Engineer: A histidine sits in a helix of our target, a lysozyme inhibitor LprI family protein from Rosenbergiella collisarenosi, and we have a nanobody to fit against that surface.

The target sequence is: MSHTDGYLGYLSCTEKVYQHSEHLLSVSLIDYRNKIEALGDRETVKFFNQNQQDWLNYRDSTCRYLSSSAIKGSDAYTHLYQLCILTENYNRIDFLNRPIPIS

The starting nanobody is: QVQLQESGGGLVQAGGSLRLSCAASGSSSSLKIMGWYRQAPGKQRELVAVIKNEDTTYADSVKGRFTISRDNAKNTVYLQMDSLRPEDTAVYYCNALKDVISLDSYWGQGTQVTVSS

Backbone model:
Amino acid sequence: MSHTDGYLGYLSCTEKVYQHSEHLLSVSLIDYRNKIEALGDRETVKFFNQNQQDWLNYRDSTCRYLSSSAIKGSDAYTHLYQLCILTENYNRIDFLNRPIPIS
Amino acid sequence: QVQLQESGGGLVQAGGSLRLSCAASGSSSSLKIMGWYRQAPGKQRELVAVIKNEDTTYADSVKGRFTISRDNAKNTVYLQMDSLRPEDTAVYYCNALKDVISLDSYWGQGTQVTVSS
Repeated sequence: MSHTDGYLGYLSCTEKVYQHSEHLLSVSLIDYRNKIEALGDRETVKFFNQNQQDWLNYRDSTCRYLSSSAIKGSDAYTHLYQLCILTENYNRIDFLNRPIPIS
Repeated sequence: QVQLQESGGGLVQAGGSLRLSCAASGSSSSLKIMGWYRQAPGKQRELVAVIKNEDTTYADSVKGRFTISRDNAKNTVYLQMDSLRPEDTAVYYCNALKDVISLDSYWGQGTQVTVSS
């Protein structure tokens, strides 16, 4: 980060934060899923699995839409897309870190 | 069906080392996310370490002492445990999530680790 030139530095930093957000999302996901499973209700697991799949579809469609102002294949497109994805990832990570309703 | 089998647990003195292994069988492809949990008597099961591709995450209590690694050719994940403390005493469970879309989750039976002071 510190020695990278301006625009290329922004692209590289964004990519690193994006990759880190994907990893943190995966960790939060596996831990949350396992906590849901521990409740012992298969229907609750099914509902969460569907919720996660719907969220992935929402994230991807949203970020394609918000990146559509840039020329596809350009560095600007990649930058906008990664910013959108990492933002949605951290929102989802916050959701997955909330206490699970017990009952 | 995927089955996970842990090995490598046992009794060790404080300051010692153990290496846990978790072999996956019945899988046609690599499992996306693998990790280790542990459960001490009377406590909730807690996440110890997770590996996805080459990215790793550790619980604060084990950071710097434990190392998770993976051998994709053997479908095996390892937990190298160094500088063991009595509070590391627990049953250690291997866990895997097949992928982030299906969310199929698999658990091993667990292996006991006992650290004597």

Analyst: That histidine is the target's H23, numbering sequentially along each chain rather than by an antibody scheme. Every structure and binding effect here is computed, not measured.

Engineer: The first round is K52R, in the nanobody's CDR2. The starting design has no reliable pose, so K52 has no known partners. Is the mutation likely to harm binding?

Analyst: No, it is likely beneficial, and this becomes the best design so far. R52 lies against the target's E22 and H23. Arginine's broad, flat, positive tip plausibly suits an acid and a neighboring ring better than lysine's small amine.

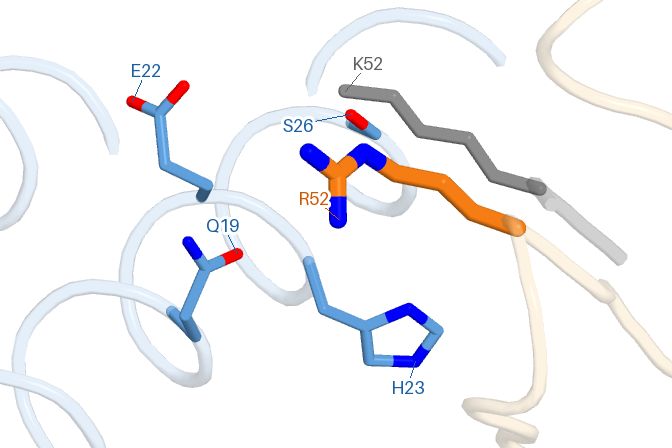
K52R near the target's Q19, E22, H23 and S26, with the old side chain gray, the new one orange and target residues blue. The close-ups each come from a single predicted structure, whose polar contacts are dashed; the discussion ignores those that don't recur across predictions.

Engineer: Suppose R52Y replaces that arginine beside the target's E22 and H23. What happens to binding?

Analyst: It would probably weaken. The model no longer settles on a pose, suggesting that a flat ring cannot stand in for arginine's charge and reach.

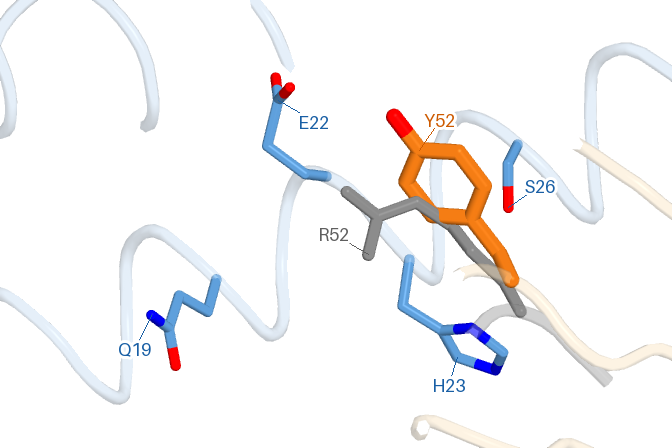
R52Y with the target's Q19, E22, H23 and S26.

Engineer: In CDR3, L97 rests on the target's L29 and I30. How would L97P change the interaction?

Analyst: It is predicted to weaken it. Proline touches only I30, and the binder's Y37 loses its hydrogen bonds to the target's D31 and N34, though CDR2 gains bonds elsewhere. The constrained backbone may shift how the nanobody sits.

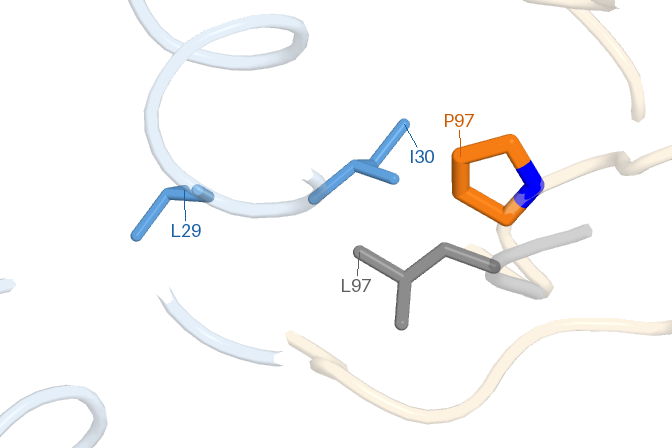
L97P with the target's L29 and I30.

Engineer: T56, in CDR2, only grazes the target's H23. Is T56P tolerated without loss of affinity?

Analyst: No, predicted affinity falls. Proline still grazes H23, while the binder's L97 slips off the target's L29. Local contacts explain little, so backbone strain is a possibility.

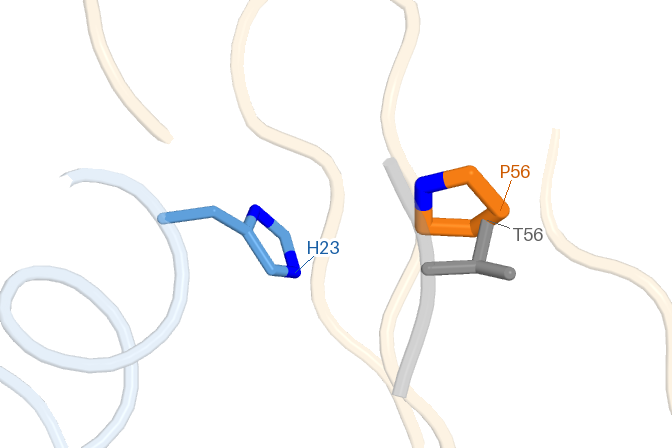
T56P with the target's H23.

Engineer: Next door, T57 hydrogen-bonds to the target's H23 and leans on V27. Following T57Y, how does the binder compare with the best design so far?

Analyst: It is expected to bind worse. Tyrosine keeps V27 but loses the bond, and the binder's R52 leaves H23. A new backbone bond from the binder's T56 to that histidine apparently cannot compensate.

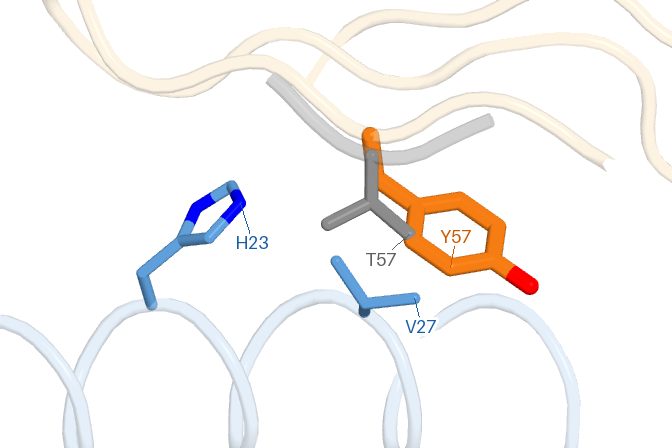
T57Y with the target's H23 and V27.

Engineer: Suppose someone swaps in R52L, at the arginine touching the target's E22 and H23. Is that an upgrade?

Analyst: No, a large predicted downgrade, with no dependable pose. Given lysine and tyrosine too, neither charge nor bulk alone seems sufficient here.

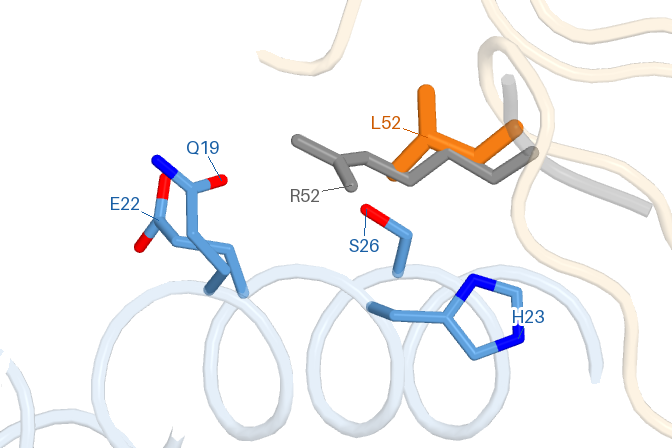
R52L with the target's Q19, E22, H23 and S26.

Engineer: N95, in CDR3, hydrogen-bonds to the target's N34. Is N95D likely to be harmful?

Analyst: Yes, likely harmful. Aspartate only brushes the target's I30 and N34, and the binder's Y37 loses its bond to D31, although R52 gains a salt bridge with the target's E22. Aspartate lacks the amide's hydrogen-bond donor and may be repelled by the target's D31.

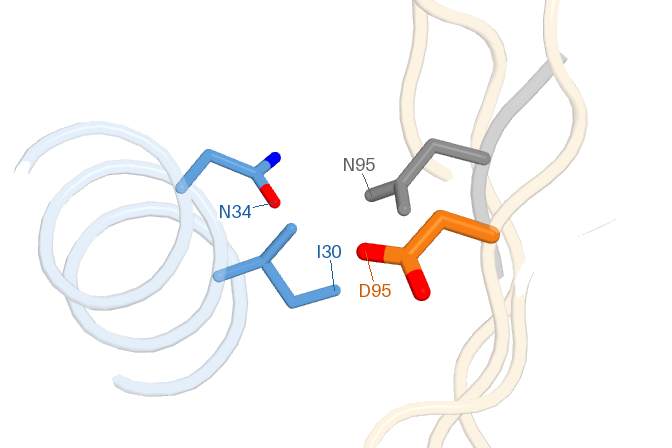
N95D with the target's I30 and N34.

Engineer: D55, in CDR2, sits against the target's H23. What happens to binding with D55Y?

Analyst: Probably little change at all, so D55 stays. Tyrosine keeps H23 and also reaches the target's Q19. The negative charge looks dispensable, and the added contact brings no clear benefit.

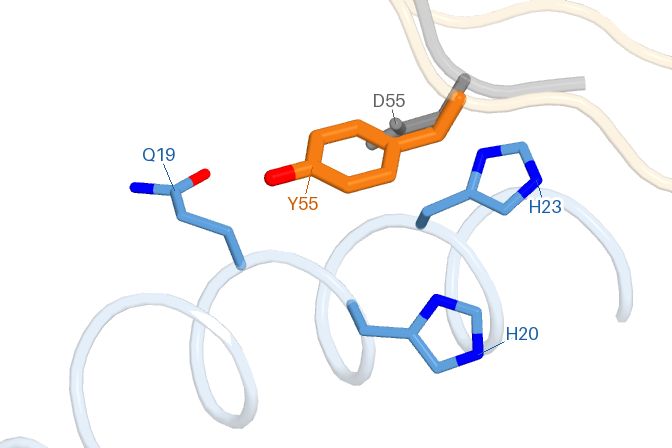
D55Y with the target's Q19, H20 and H23.

Engineer: How would D55V, at that same contact with the target's H23, change the interaction?

Analyst: It would weaken it, by prediction. Valine still touches H23, so the contacts do not explain this. Branching close to the backbone may suit this loop poorly.

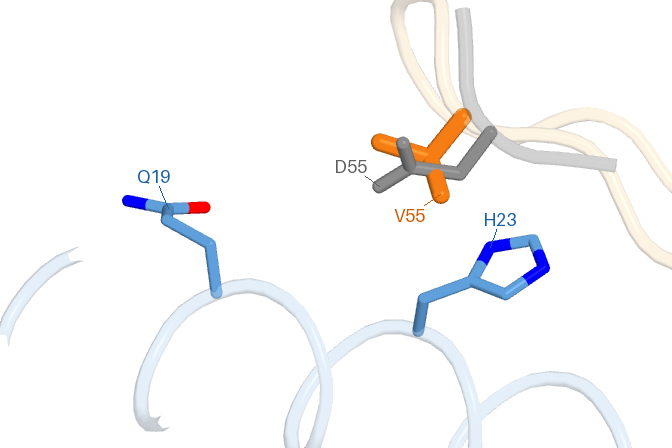
D55V with the target's Q19 and H23.

Engineer: S105, in CDR3, hardly reaches the target's R33, N34 and E37. Is S105L tolerated without loss of affinity?

Analyst: Yes, and predicted affinity even improves, so it joins K52R in the best design so far. Leucine nestles against all three. Polar side chains have carbon stems, and covering these probably outweighs losing the contact of the binder's L47 with the target's D31 and the bond from W107 to the target's E37.

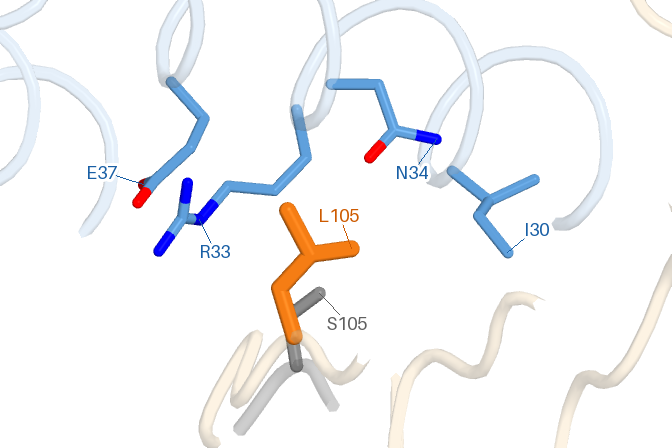
S105L with the target's I30, R33, N34 and E37.

Engineer: Back to T57, bonded to the target's H23 and touching V27. How does T57Q compare?

Analyst: It is modelled to bind far worse. Glutamine touches both but bonds to H23 only through its backbone. The binder's R52 leaves that histidine, and its L103 leaves the target's F48. A longer polar side chain apparently cannot reproduce threonine's geometry.

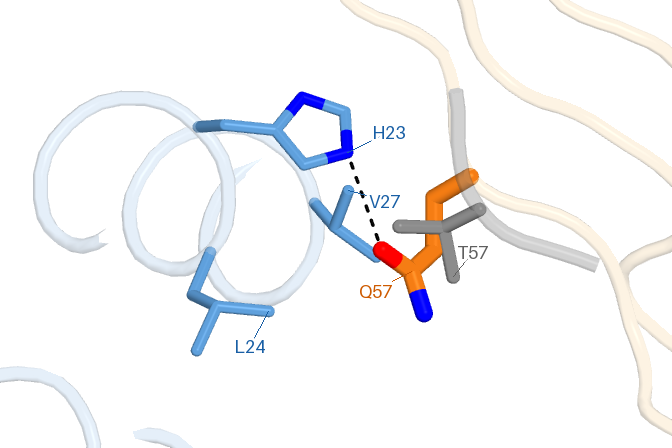
T57Q with the target's H23, L24 and V27.

Engineer: In CDR1, I33 covers the target's S26 and I30. Would I33H be an upgrade?

Analyst: No, a predicted downgrade. Histidine touches the target's H23 and bonds to S26, but abandons I30, as does the binder's N95. The binder's R52 also trades a bond to S26 for bonds to Q19. Hydrophobic cover probably serves this spot better than a polar ring.

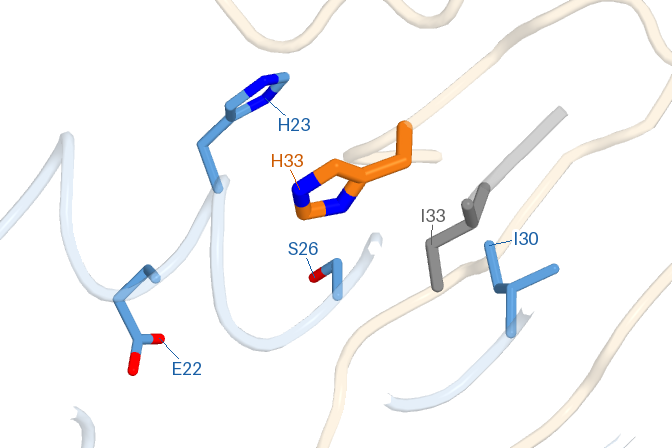
I33H with the target's E22, H23, S26 and I30.

Engineer: L97 now touches the target's L29, I30 and R33. Is L97T likely to be harmful?

Analyst: No, likely neutral, and L97 stays. Threonine makes no consistent contact, but the binder's Y37 picks up the target's I30, and the backbone of its R45 bonds to N34. Leucine's contacts seem replaceable, which points to the backbone as proline's problem.

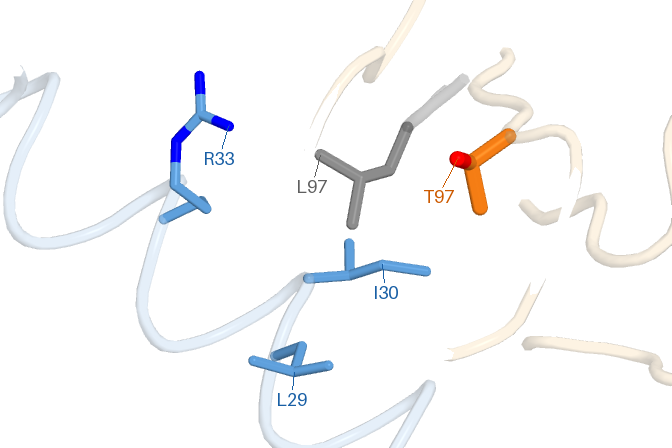
L97T with the target's L29, I30 and R33.

Engineer: Suppose D55G removes the side chain resting on the target's H23. What happens?

Analyst: Binding would probably weaken. Glycine scarcely meets H23, the binder's R52 comes off the target's E22 and H23, and its L103 comes off F48. A more flexible loop may hold the arginine less well.

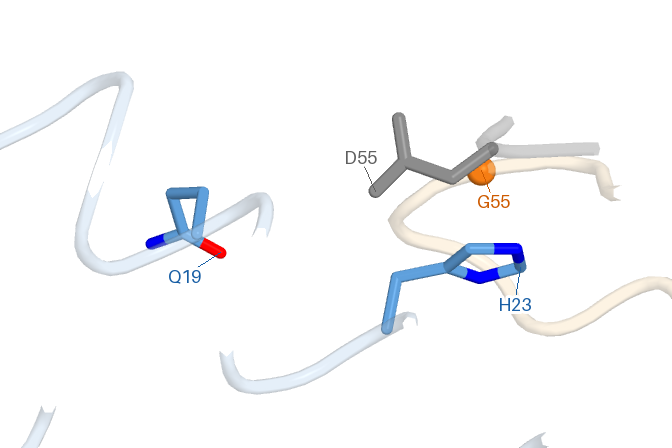
D55G with the target's Q19 and H23.

Engineer: V100, in CDR3, touches the target's L29, and its backbone bonds to Q52. How would V100I change the interaction?

Analyst: It is predicted to strengthen it, so the best design so far is now K52R/V100I/S105L. The partners are unchanged and do not explain the gain, though an extra carbon may fit more snugly against the target's L29.

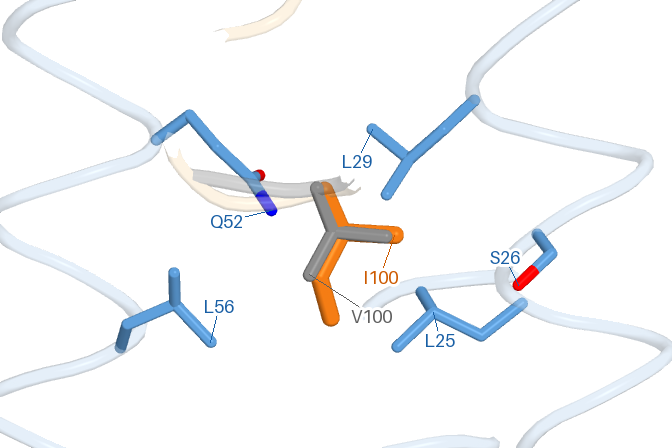
V100I with the target's L25, S26, L29, Q52 and L56.

Engineer: Is T57I tolerated, in place of the threonine that engages the target's H23 and V27?

Analyst: No, computed affinity drops. Isoleucine meets the target's H20, H23 and L24 without a hydrogen bond, and the binder's Y37 and N95 lose their bonds to N34. All three replacements are larger and forfeit the side-chain bond to H23, so size and hydroxyl may both matter.

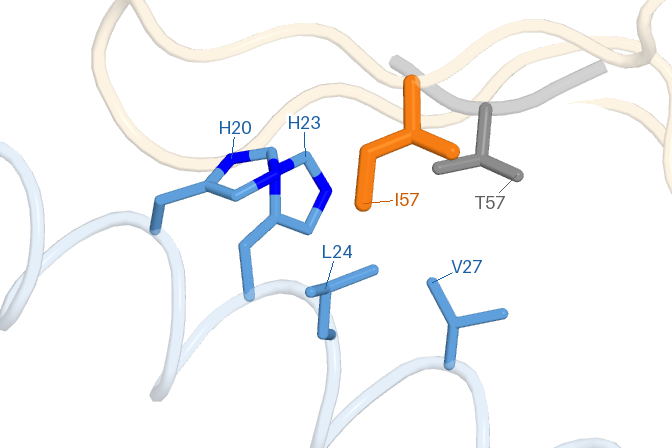
T57I with the target's H20, H23, L24 and V27.

Engineer: L105 lies across the target's R33, N34 and E37. Following L105I, how does the binder compare?

Analyst: It is expected to bind comparably, so leucine stays. Isoleucine sits on the target's I30 and R33. The binder's Y37 and N95 release N34, while the backbone of its R45 bonds there instead. Either hydrophobic shape seems workable.

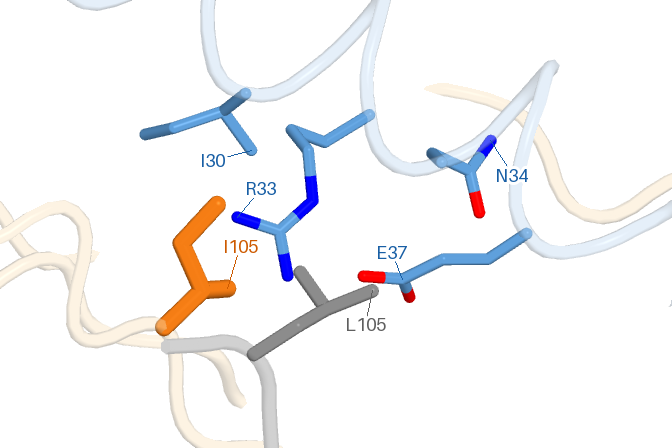
L105I with the target's I30, R33, N34 and E37.

Engineer: And L105N, for that same leucine on the target's R33, N34 and E37? An upgrade?

Analyst: No, a steep predicted downgrade. Asparagine bonds to N34 and E37, but the binder's L97 and L103 both lose the target's R33. Water can supply such hydrogen bonds equally well, so they probably cannot repay the lost hydrophobic packing.

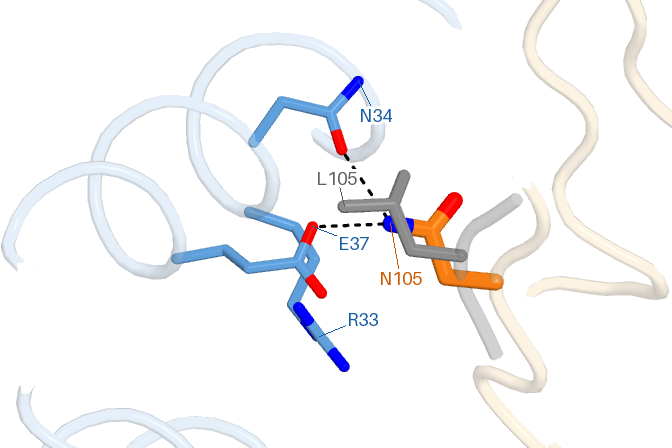
L105N with the target's R33, N34 and E37.

Engineer: T56 still just brushes the target's H23. Is T56A likely to be harmful?

Analyst: No, likely neutral, and threonine stays. Alanine makes the same faint contact. The side chain seems to contribute little, consistent with proline having disturbed the backbone.

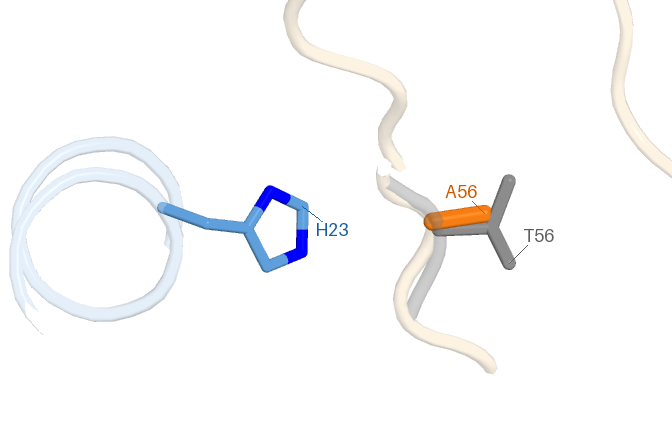
T56A with the target's H23.

Engineer: Which design comes out best overall?

Analyst: K52R/V100I/S105L, which has a confidently modelled interface and is predicted to bind far better than the start.

Its sequence is: QVQLQESGGGLVQAGGSLRLSCAASGSSSSLKIMGWYRQAPGKQRELVAVIRNEDTTYADSVKGRFTISRDNAKNTVYLQMDSLRPEDTAVYYCNALKDIISLDLYWGQGTQVTVSS

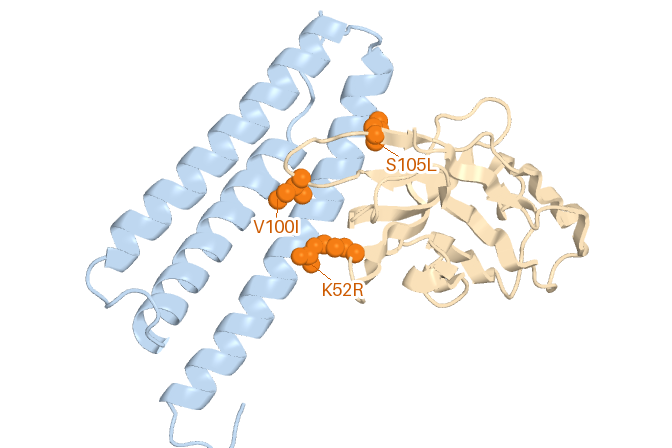
The final complex, with the target pale blue, the binder pale orange and side chains that differ from the start as orange spheres.

Engineer: So what does this target want from a binder?

Analyst: Around the target's E22, H23 and V27, the predictions favor arginine at binder position 52 and the small hydroxyl side chain of threonine at 57. Position 55 accepts aspartate or tyrosine, and 56 threonine or alanine.

Along the target's L29, I30 and R33, they favor hydrophobic cover: isoleucine at binder positions 33 and 100, and leucine or isoleucine at 105, while 97 also accepts threonine. The target's N34 takes hydrogen bonds from the binder's Y37, W107 and N95, where the neutral amide is preferred. The binder's V50, I101 and L103 add packing, though, like Y37 and W107, they are never varied.

The predictions disfavor proline at binder positions 56 and 97, valine or glycine at 55, an acid at 95, larger residues at 57 and the tested alternatives to R52. They also argue against trading hydrophobic packing at 33 or 105 for new hydrogen bonds.